Scientist: The target is a DUF1653 domain-containing protein: MSLQRGIYQHYKGNLYQVFSVAKHSETEEELVVYQCLYGDYSTWVRPLEMFTETLKMADGSIVPRFKLIQST

The starting antibody Fv, numbered sequentially along each chain, is: VH: EVQLVQSGAEVKKPGASVKVSCKASGYTITKDDLHWVRQAPGQGLEWIGGILADDGQTIYRRKFQGRVTMTADTSTSTVYMELSSLRSEDTAVYYCARDRNTEEFYWGQGTLVTVSS VL: DVQVTQSPSSLSASVGDRVTITCRSSQSVLYYENIYLLSWYLHKPGKAPQLLIYEASYRASGVPDRFSGSGSGTDFTLTISSLQPEDFATYYCMQLYNSEYTFGQGTKVEIK

Predicted complex (target, then binder):
């Protein structure tokens, strides 16, 4: 399953541009390729499983760790 | 049980730097955000900055940008805060704190840094 | 920068009194639909701060029922329904906004 390309917001507020999901050539692990839209604006990879992780808030609601706020 | 143990008190002159350490036990330091908060004498609590667990990046309060560096050494489960170009108003107790995803800070014991001529 | 202002700056009270402390932020703390990332801490000299309330209204583990939090938007309240001897301390609200934390200036609760 591919991840929607766009601007995501971490639950603590920082913004990220997701470019794609890549596959590690040796392990075949799926990695989200994204750029921090703060600080040094560096580009990173994060395992897809970890990027799509959810949080349980105090009211019991399940929220994404990174929420899509704008497709690109 | 998670414990954060900080380095001992420091006395510094204006213009010097200080590096305070914070050693974690009972967990891996890359799992929670790590923050530094200070309290100057007679003043309230002031957030300085932190290291984000998700990507290891630092965020600093604007007034400290350029004077503060926060680092982590995962092999020793220790985080550091270095504050340079010290002034007398930097005299404070400095706390490290572990931030769980639910805004629950677990605090170290504090480190007194005194800046005087 | 976000400004967070507590009121009052100090108060004197007796054991058994109801105490109300307010916290106002220059920026709405709503982060995700209906979730306010504002917390309340108790701080005594020589000790690390202690979390009382998180997400505006939820008590942290082990915090007595006499502590309650309320509010929304930019205005938040900590209430101590019946003040106990161990509650004389300084109280801080803390807001999370855009990965930065801001404390209020504190409210000192003193014995009358």
């Amino acid at each position: 399953m591919s991840l929607q390309r766009g601007i995501y917001q971490h639950y603590k507020g920082n913004l990220y541009q997701v470019f794609s999901v890549a596959k590690h050539s040796e392990t075949e692990e799926e990695l989200v390729v994204y750029q921090c839209l703060y600080g040094d604006y560096s580009t990173w990879v994060r395992p897809l499983e970890m990027f799509t992780e959810t949080l349980k808030m105090a009211d019991g609601s399940i929220v994404p760790r990174f929420k899509l706020i704008q497709s690109t | 049980e998670v414990q954060l143990v900080q380095s001992g008190a420091e006395v510094k002159k204006p213009g010097a730097s200080v590096k305070v350490s914070c050693k974690a036990s009972g967990y891996t330091i890359t799992k929670d955000d790590l923050h530094w908060v200070r309290q100057a004498p007679g003043q309230g609590l002031e957030w300085i900055g932190g290291i984000l667990a998700d990507d290891g990046q630092t965020i600093y309060r604007r007034k400290f940008q350029g004077r503060v560096t926060m680092t982590a050494d995962t092999s020793t489960s220790t985080v550091y805060m270095e504050l340079s170009s010290l002034r007398s108003e930097d005299t404070a107790v400095y706390y490290c704190a572990r931030d769980r995803n639910t805004e629950e800070f677990y605090w170290g014991q504090g480190t007194l840094v005194t800046v005087s001529s | 920068d976000v400004q967070v202002t507590q009121s009052p700056s100090s108060l004197s009270a007796s054991v058994g009194d109801r105490v109300t402390i307010t916290c106002r932020s220059s920026q709405s703390v709503l982060y995700y639909e209906n979730i306010y990332l504002l917390s309340w801490y108790l701080h005594k000299p020589g000790k690390a701060p202690q979390l009382l309330i998180y997400e505006a209204s939820y008590r942290a583990s082990g915090v007595p029922d006499r502590f309650s939090g309320s509010g929304s938007g930019t205005d938040f309240t900590l209430t101590i329904s019946s003040l106990q001897p161990e509650d004389f301390a300084t109280y801080y609200c803390m807001q999370l906004y855009n990965s930065e934390y801001t404390f209020g200036q504190g409210t000192k609760v003193e014995i009358k």

Colleague: The structures and binding outcomes here all come from prediction, not measurement.

Scientist: Can heavy-chain N101Y be regarded as beneficial for engaging the target?

Colleague: No, it is predicted to be inconsequential. In CDR-H3, Tyr101 makes a backbone hydrogen bond to target Tyr11, but the starting design has no reliable pose to compare it with. The start remains the running best.

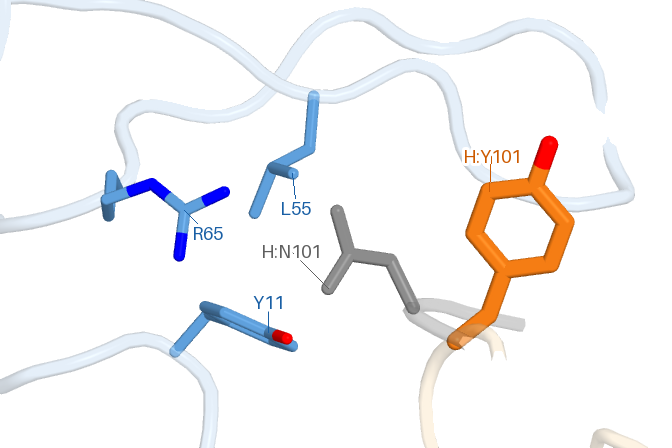
Heavy-chain N101Y, with the old side chain gray, the new one orange, and target Tyr11, Leu55 and Arg65 blue. Each close-up shows one of several predicted models, with close polar atoms joined by dashes; a bond that most other predictions lack is treated as absent in the text.

Scientist: Is heavy-chain N101E with light-chain Y31L likely to harm binding?

Colleague: No, it is predicted to help, and becomes the running best. Glu101 makes the same backbone bond as tyrosine, but also rests against target Leu55 and forms a salt bridge with target Arg65. Leu31, in CDR-L1, meets target Tyr11. The charge pairing plausibly helps, though either mutation could be responsible.

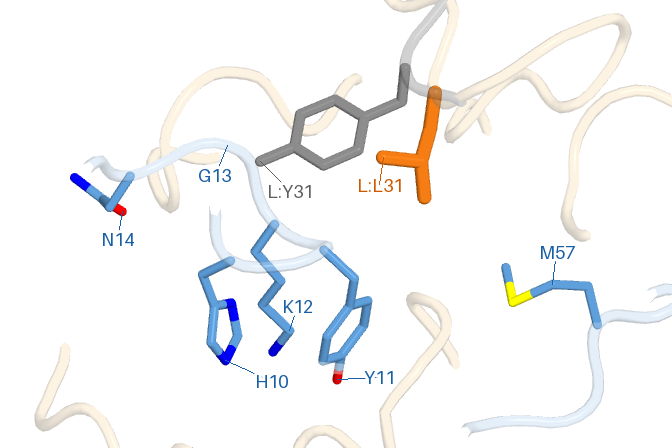
Light-chain Y31L with target His10, Tyr11, Lys12 and Met57.

Scientist: Would you expect light-chain N98Y to help this binder engage?

Colleague: Yes, I expect it to, and it carries forward. This CDR-L3 position keeps its backbone-to-backbone hydrogen bond with target Lys12, while tyrosine adds contact with target Gly13. Glycine has no side chain, which may leave room for a ring. Light-chain Tyr32 also gains contact with target His10.

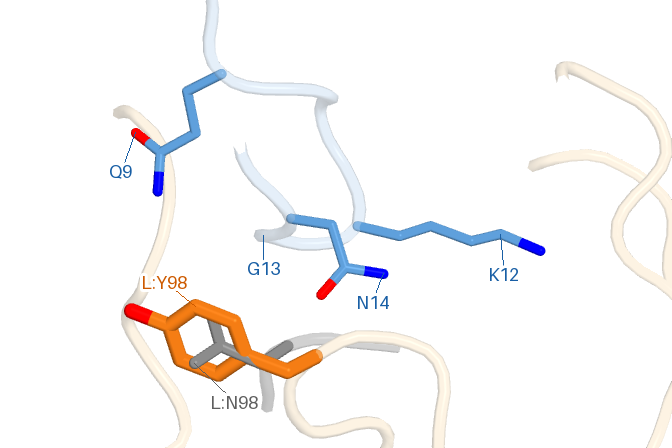
Light-chain N98Y with target Gln9, Lys12, Gly13 and Asn14.

Scientist: Can heavy-chain E101M with light-chain E55V be considered beneficial?

Colleague: No, it is predicted to be strongly detrimental. Met101 reaches target Met57 but cannot keep the salt bridge to target Arg65. In CDR-L2, Val55 gives up glutamate's packing and hydrogen bond with target Ala58. Several CDR-H2 contacts also disappear. Either lost carboxylate could matter, and both glutamates stay.

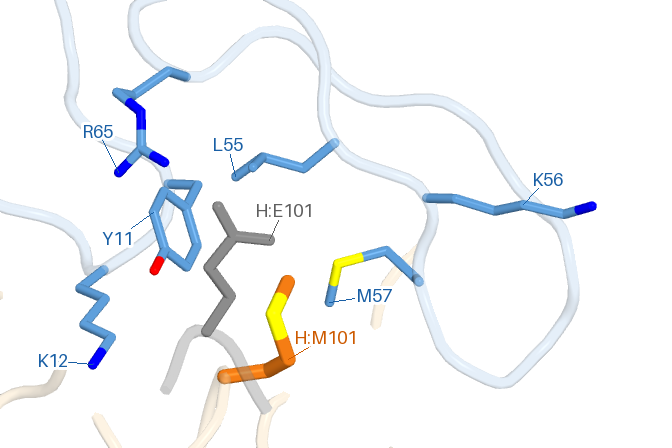
Heavy-chain E101M with target Tyr11, Lys12, Met57 and Arg65.

Scientist: Is heavy-chain L52F/D55I likely to be harmful?

Colleague: No, this CDR-H2 pair is predicted to be beneficial, giving a new running best. Leu52 lies against target Tyr38, whereas Phe52 lies against target Lys12. Ile55 trades aspartate's contacts, including hydrogen bonds to target Tyr16 and Tyr38, for packing against target His10, Tyr16 and Phe66. This variant cannot separate the two contributions.

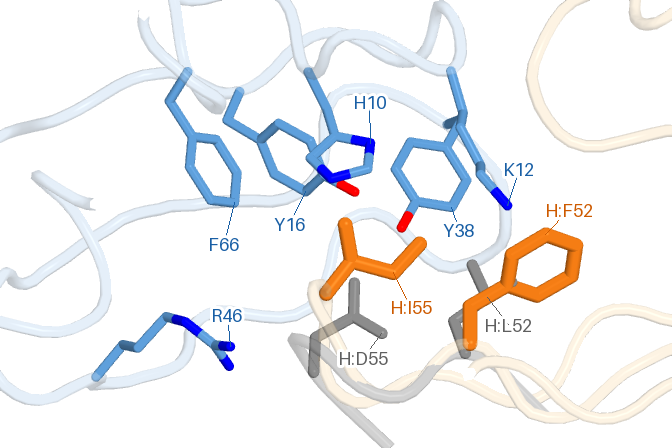
Heavy-chain L52F/D55I, with the old binder laid onto the new pose, beside target His10, Lys12, Tyr16, Tyr38 and Phe66.

Scientist: Would you expect heavy-chain I59S with light-chain Y98Q to help?

Colleague: No, I expect it to hinder engagement, so neither is kept. Ile59, in CDR-H2, only grazes the target, and serine makes no lasting contact. Gln98 gains a backbone hydrogen bond to target Asn14 but loses the packing against target Gly13. That fits a useful role for the ring, although serine may share the blame.

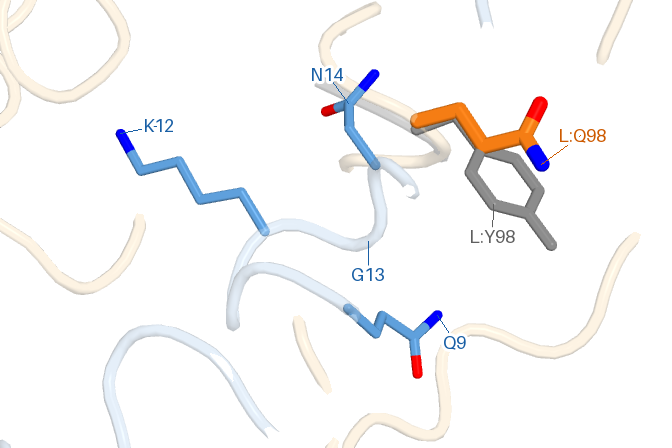
Light-chain Y98Q with target Gln9, Lys12, Gly13 and Asn14.

Scientist: Can heavy-chain I55D with light-chain Y32S be regarded as beneficial?

Colleague: No, it is modelled as detrimental, and the running best stands. Asp55 recovers its hydrogen bonds to target Tyr16 and Tyr38. However, Tyr32 in CDR-L1 nestles against target Tyr11, Val63 and Lys67 and hydrogen-bonds to the backbone of target Pro64. The much smaller serine holds none of these contacts.

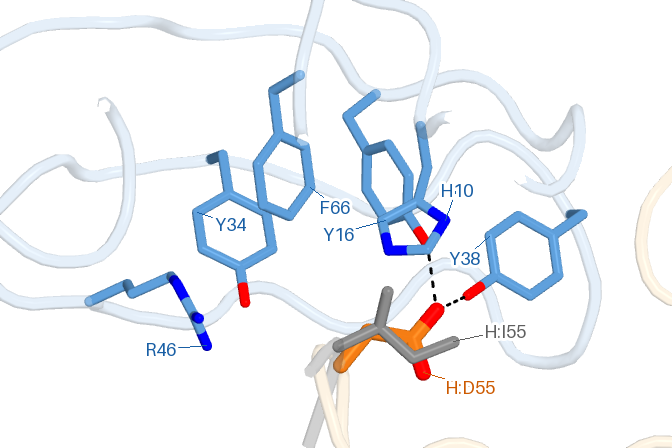
Heavy-chain I55D with target His10, Tyr16, Tyr38 and Phe66.

Scientist: Is heavy-chain I55D alone likely to be harmful?

Colleague: No, it is predicted to be beneficial, and is adopted. Asp55 gives up packing against target His10 and Phe66, but hydrogen-bonds to target Tyr16 and Tyr38, whose hydroxyls suit a carboxylate. Its backbone also bonds to target Tyr34. This points to light-chain Y32S as the previous variant's problem, and to heavy-chain L52F as the source of the earlier gain.

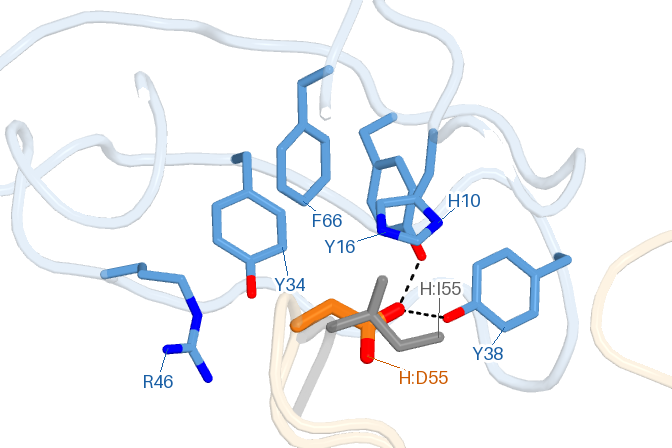
Heavy-chain I55D with target Tyr16, Tyr34 and Tyr38.

Scientist: Would you expect heavy-chain E101K to help?

Colleague: No, I expect weaker engagement, so glutamate stays. Lys101 keeps the backbone bond to target Tyr11 and reaches the backbone of target Lys56, but loses contact with target Leu55 and Arg65. A positive side chain probably fits poorly beside that arginine.

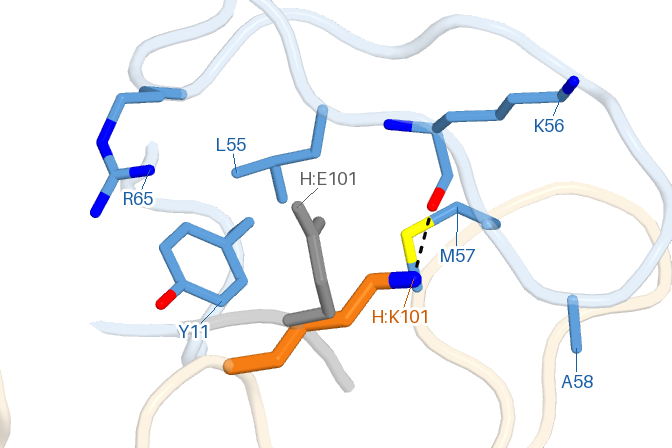
Heavy-chain E101K with target Tyr11, Leu55, Lys56 and Arg65.

Scientist: Can light-chain E33F/S99T be counted as beneficial?

Colleague: No, it is predicted to be detrimental, and is dropped. In CDR-L1, Phe33 replaces a salt bridge to target Lys67 with packing across target Val63, Pro64 and Lys67. In CDR-L3, Thr99 touches target Tyr38 but loses serine's hydrogen bonds to target Lys12 and Asn14. Either trade could be costly.

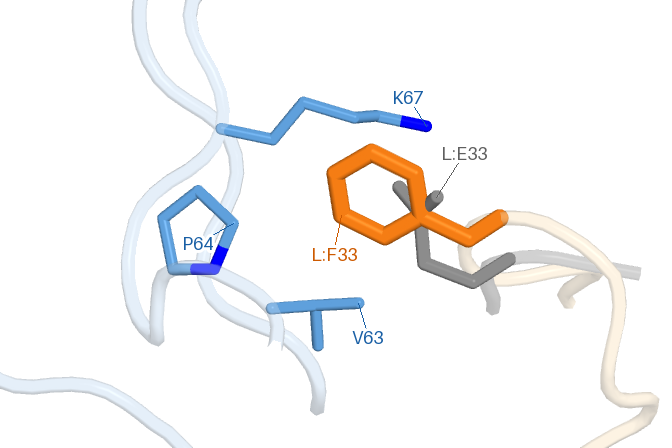
Light-chain E33F with target Val63, Pro64 and Lys67.

Scientist: Is light-chain S99T by itself likely to harm binding?

Colleague: Yes, it is predicted to be harmful, so serine stays. Both hydrogen bonds vanish again, and threonine merely brushes target Asn14. Its extra methyl group may prevent the close approach those bonds need. This mutation could therefore account for the preceding pair's result.

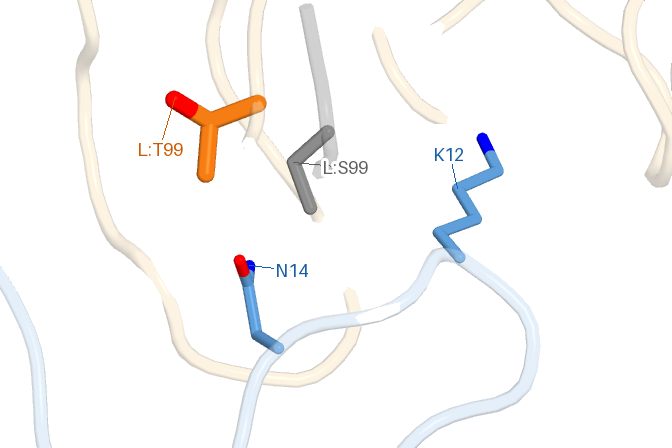
Light-chain S99T with target Lys12 and Asn14.

Scientist: Would you expect heavy-chain D55I/D99E to help?

Colleague: No, predicted engagement seems unaffected, leaving the running best unchanged. Ile55 exchanges its hydrogen bonds to the target tyrosines for contact with target His10. In CDR-H3, Glu99 preserves aspartate's salt bridge to target Lys12. Isoleucine alone fares worse than aspartate, and the contacts do not clearly explain why this pair breaks even.

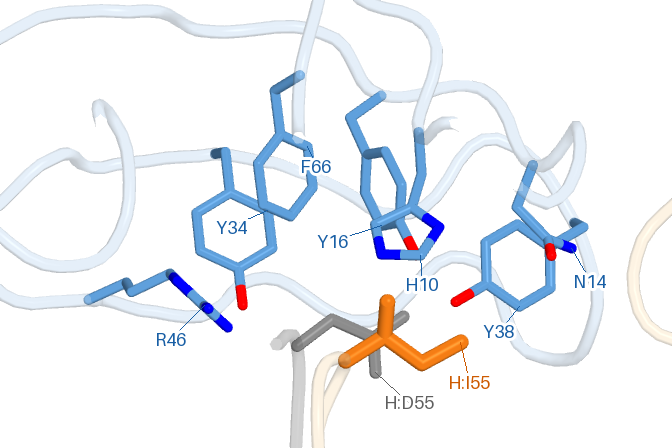
Heavy-chain D55I with target His10, Tyr16, Tyr34 and Tyr38.

Scientist: Can heavy-chain E101A be regarded as beneficial?

Colleague: No, it is computed to be detrimental, and is set aside. Alanine retains the backbone bond to target Tyr11 but reaches neither target Leu55 nor Arg65. Since it introduces no positive charge, the loss suggests that glutamate's own salt bridge and packing matter.

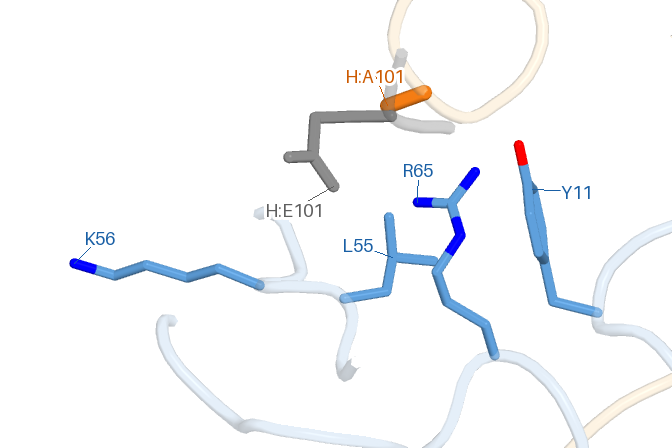
Heavy-chain E101A with target Tyr11, Leu55 and Arg65.

Scientist: Is heavy-chain D55I/G56H with light-chain E33F likely to be harmful?

Colleague: No, it is predicted to be beneficial, and all three carry forward. Ile55 lacks aspartate's hydrogen bonds but sits against target His10 and Tyr16. In CDR-H2, Gly56 only skims target Arg46, whereas His56 leans on target Trp44. Phe33 again swaps its salt bridge for broader packing. Heavy-chain Asp54 gains a salt bridge to target Arg46, but poorer variants have that too. The added rings may outweigh the lost polar contacts, though neither is tested alone.

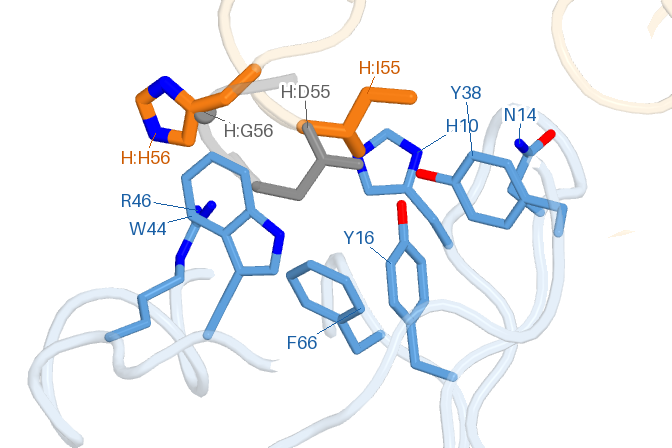
Heavy-chain D55I/G56H with target His10, Tyr16, Trp44 and Arg46.

Scientist: Would you expect heavy-chain H56G with light-chain F33N to help?

Colleague: No, I expect it to hinder engagement severely, so neither is kept. Gly56 loses the contact with target Trp44. Asn33 still touches target Val63 and hydrogen-bonds to target Ser61, but no longer covers target Pro64 and Lys67. At least one of the two rings appears important.

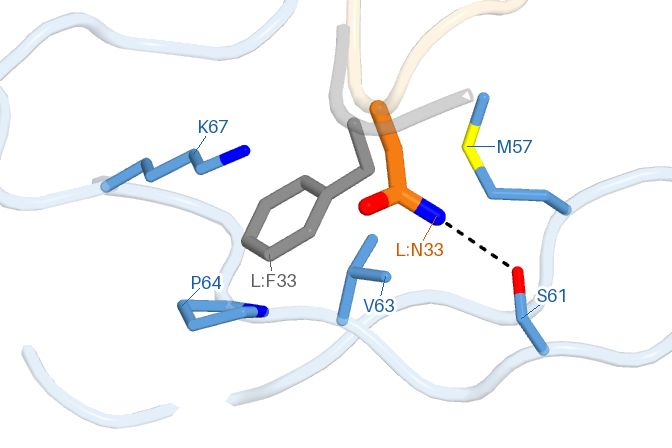
Light-chain F33N with target Ser61, Val63, Pro64 and Lys67.

Scientist: Which design comes out best overall?

Colleague: The one carrying heavy-chain L52F/D55I/G56H/N101E and light-chain Y31L/E33F/N98Y. It is predicted to engage far better than the start, with a confidently modelled interface. Its sequence is: VH: EVQLVQSGAEVKKPGASVKVSCKASGYTITKDDLHWVRQAPGQGLEWIGGIFADIHQTIYRRKFQGRVTMTADTSTSTVYMELSSLRSEDTAVYYCARDRETEEFYWGQGTLVTVSS VL: DVQVTQSPSSLSASVGDRVTITCRSSQSVLLYFNIYLLSWYLHKPGKAPQLLIYEASYRASGVPDRFSGSGSGTDFTLTISSLQPEDFATYYCMQLYYSEYTFGQGTKVEIK

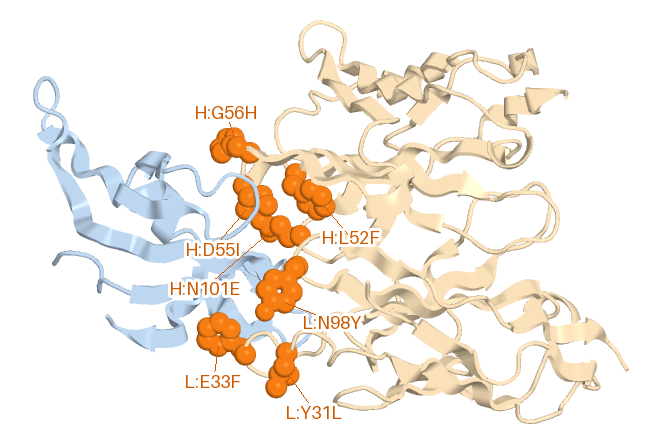
The whole final complex, with the target pale blue, the binder pale orange, and side chains that differ from the start as orange spheres.

Scientist: So what does this target want from a binder?

Colleague: The predictions favor acidic side chains facing its basic residues. Heavy-chain Glu101, paired with target Arg65, has the most direct support. In the final model, heavy-chain Asp54 also pairs with target Arg46 and Arg65, while heavy-chain Asp33 and Asp99 pair with target Lys12.

They also favor rings around those charges. On the light chain, Tyr32 and Phe33 cover the region around target Val63 and Lys67, and Tyr98 lies over target Gly13. On the heavy chain, Phe52 meets target Lys12 and His56 meets target Trp44, though the evidence for His56 and light-chain Phe33 comes only from combinations. Heavy-chain position 55 prefers aspartate in the direct comparison, but accommodates isoleucine alongside other mutations.

The predictions argue against removing or reversing the charge at heavy-chain 101, and against replacing the light-chain rings with smaller polar residues. They also favor keeping the small serine at light-chain 99, where even threonine loses the hydrogen bonds to target Lys12 and Asn14.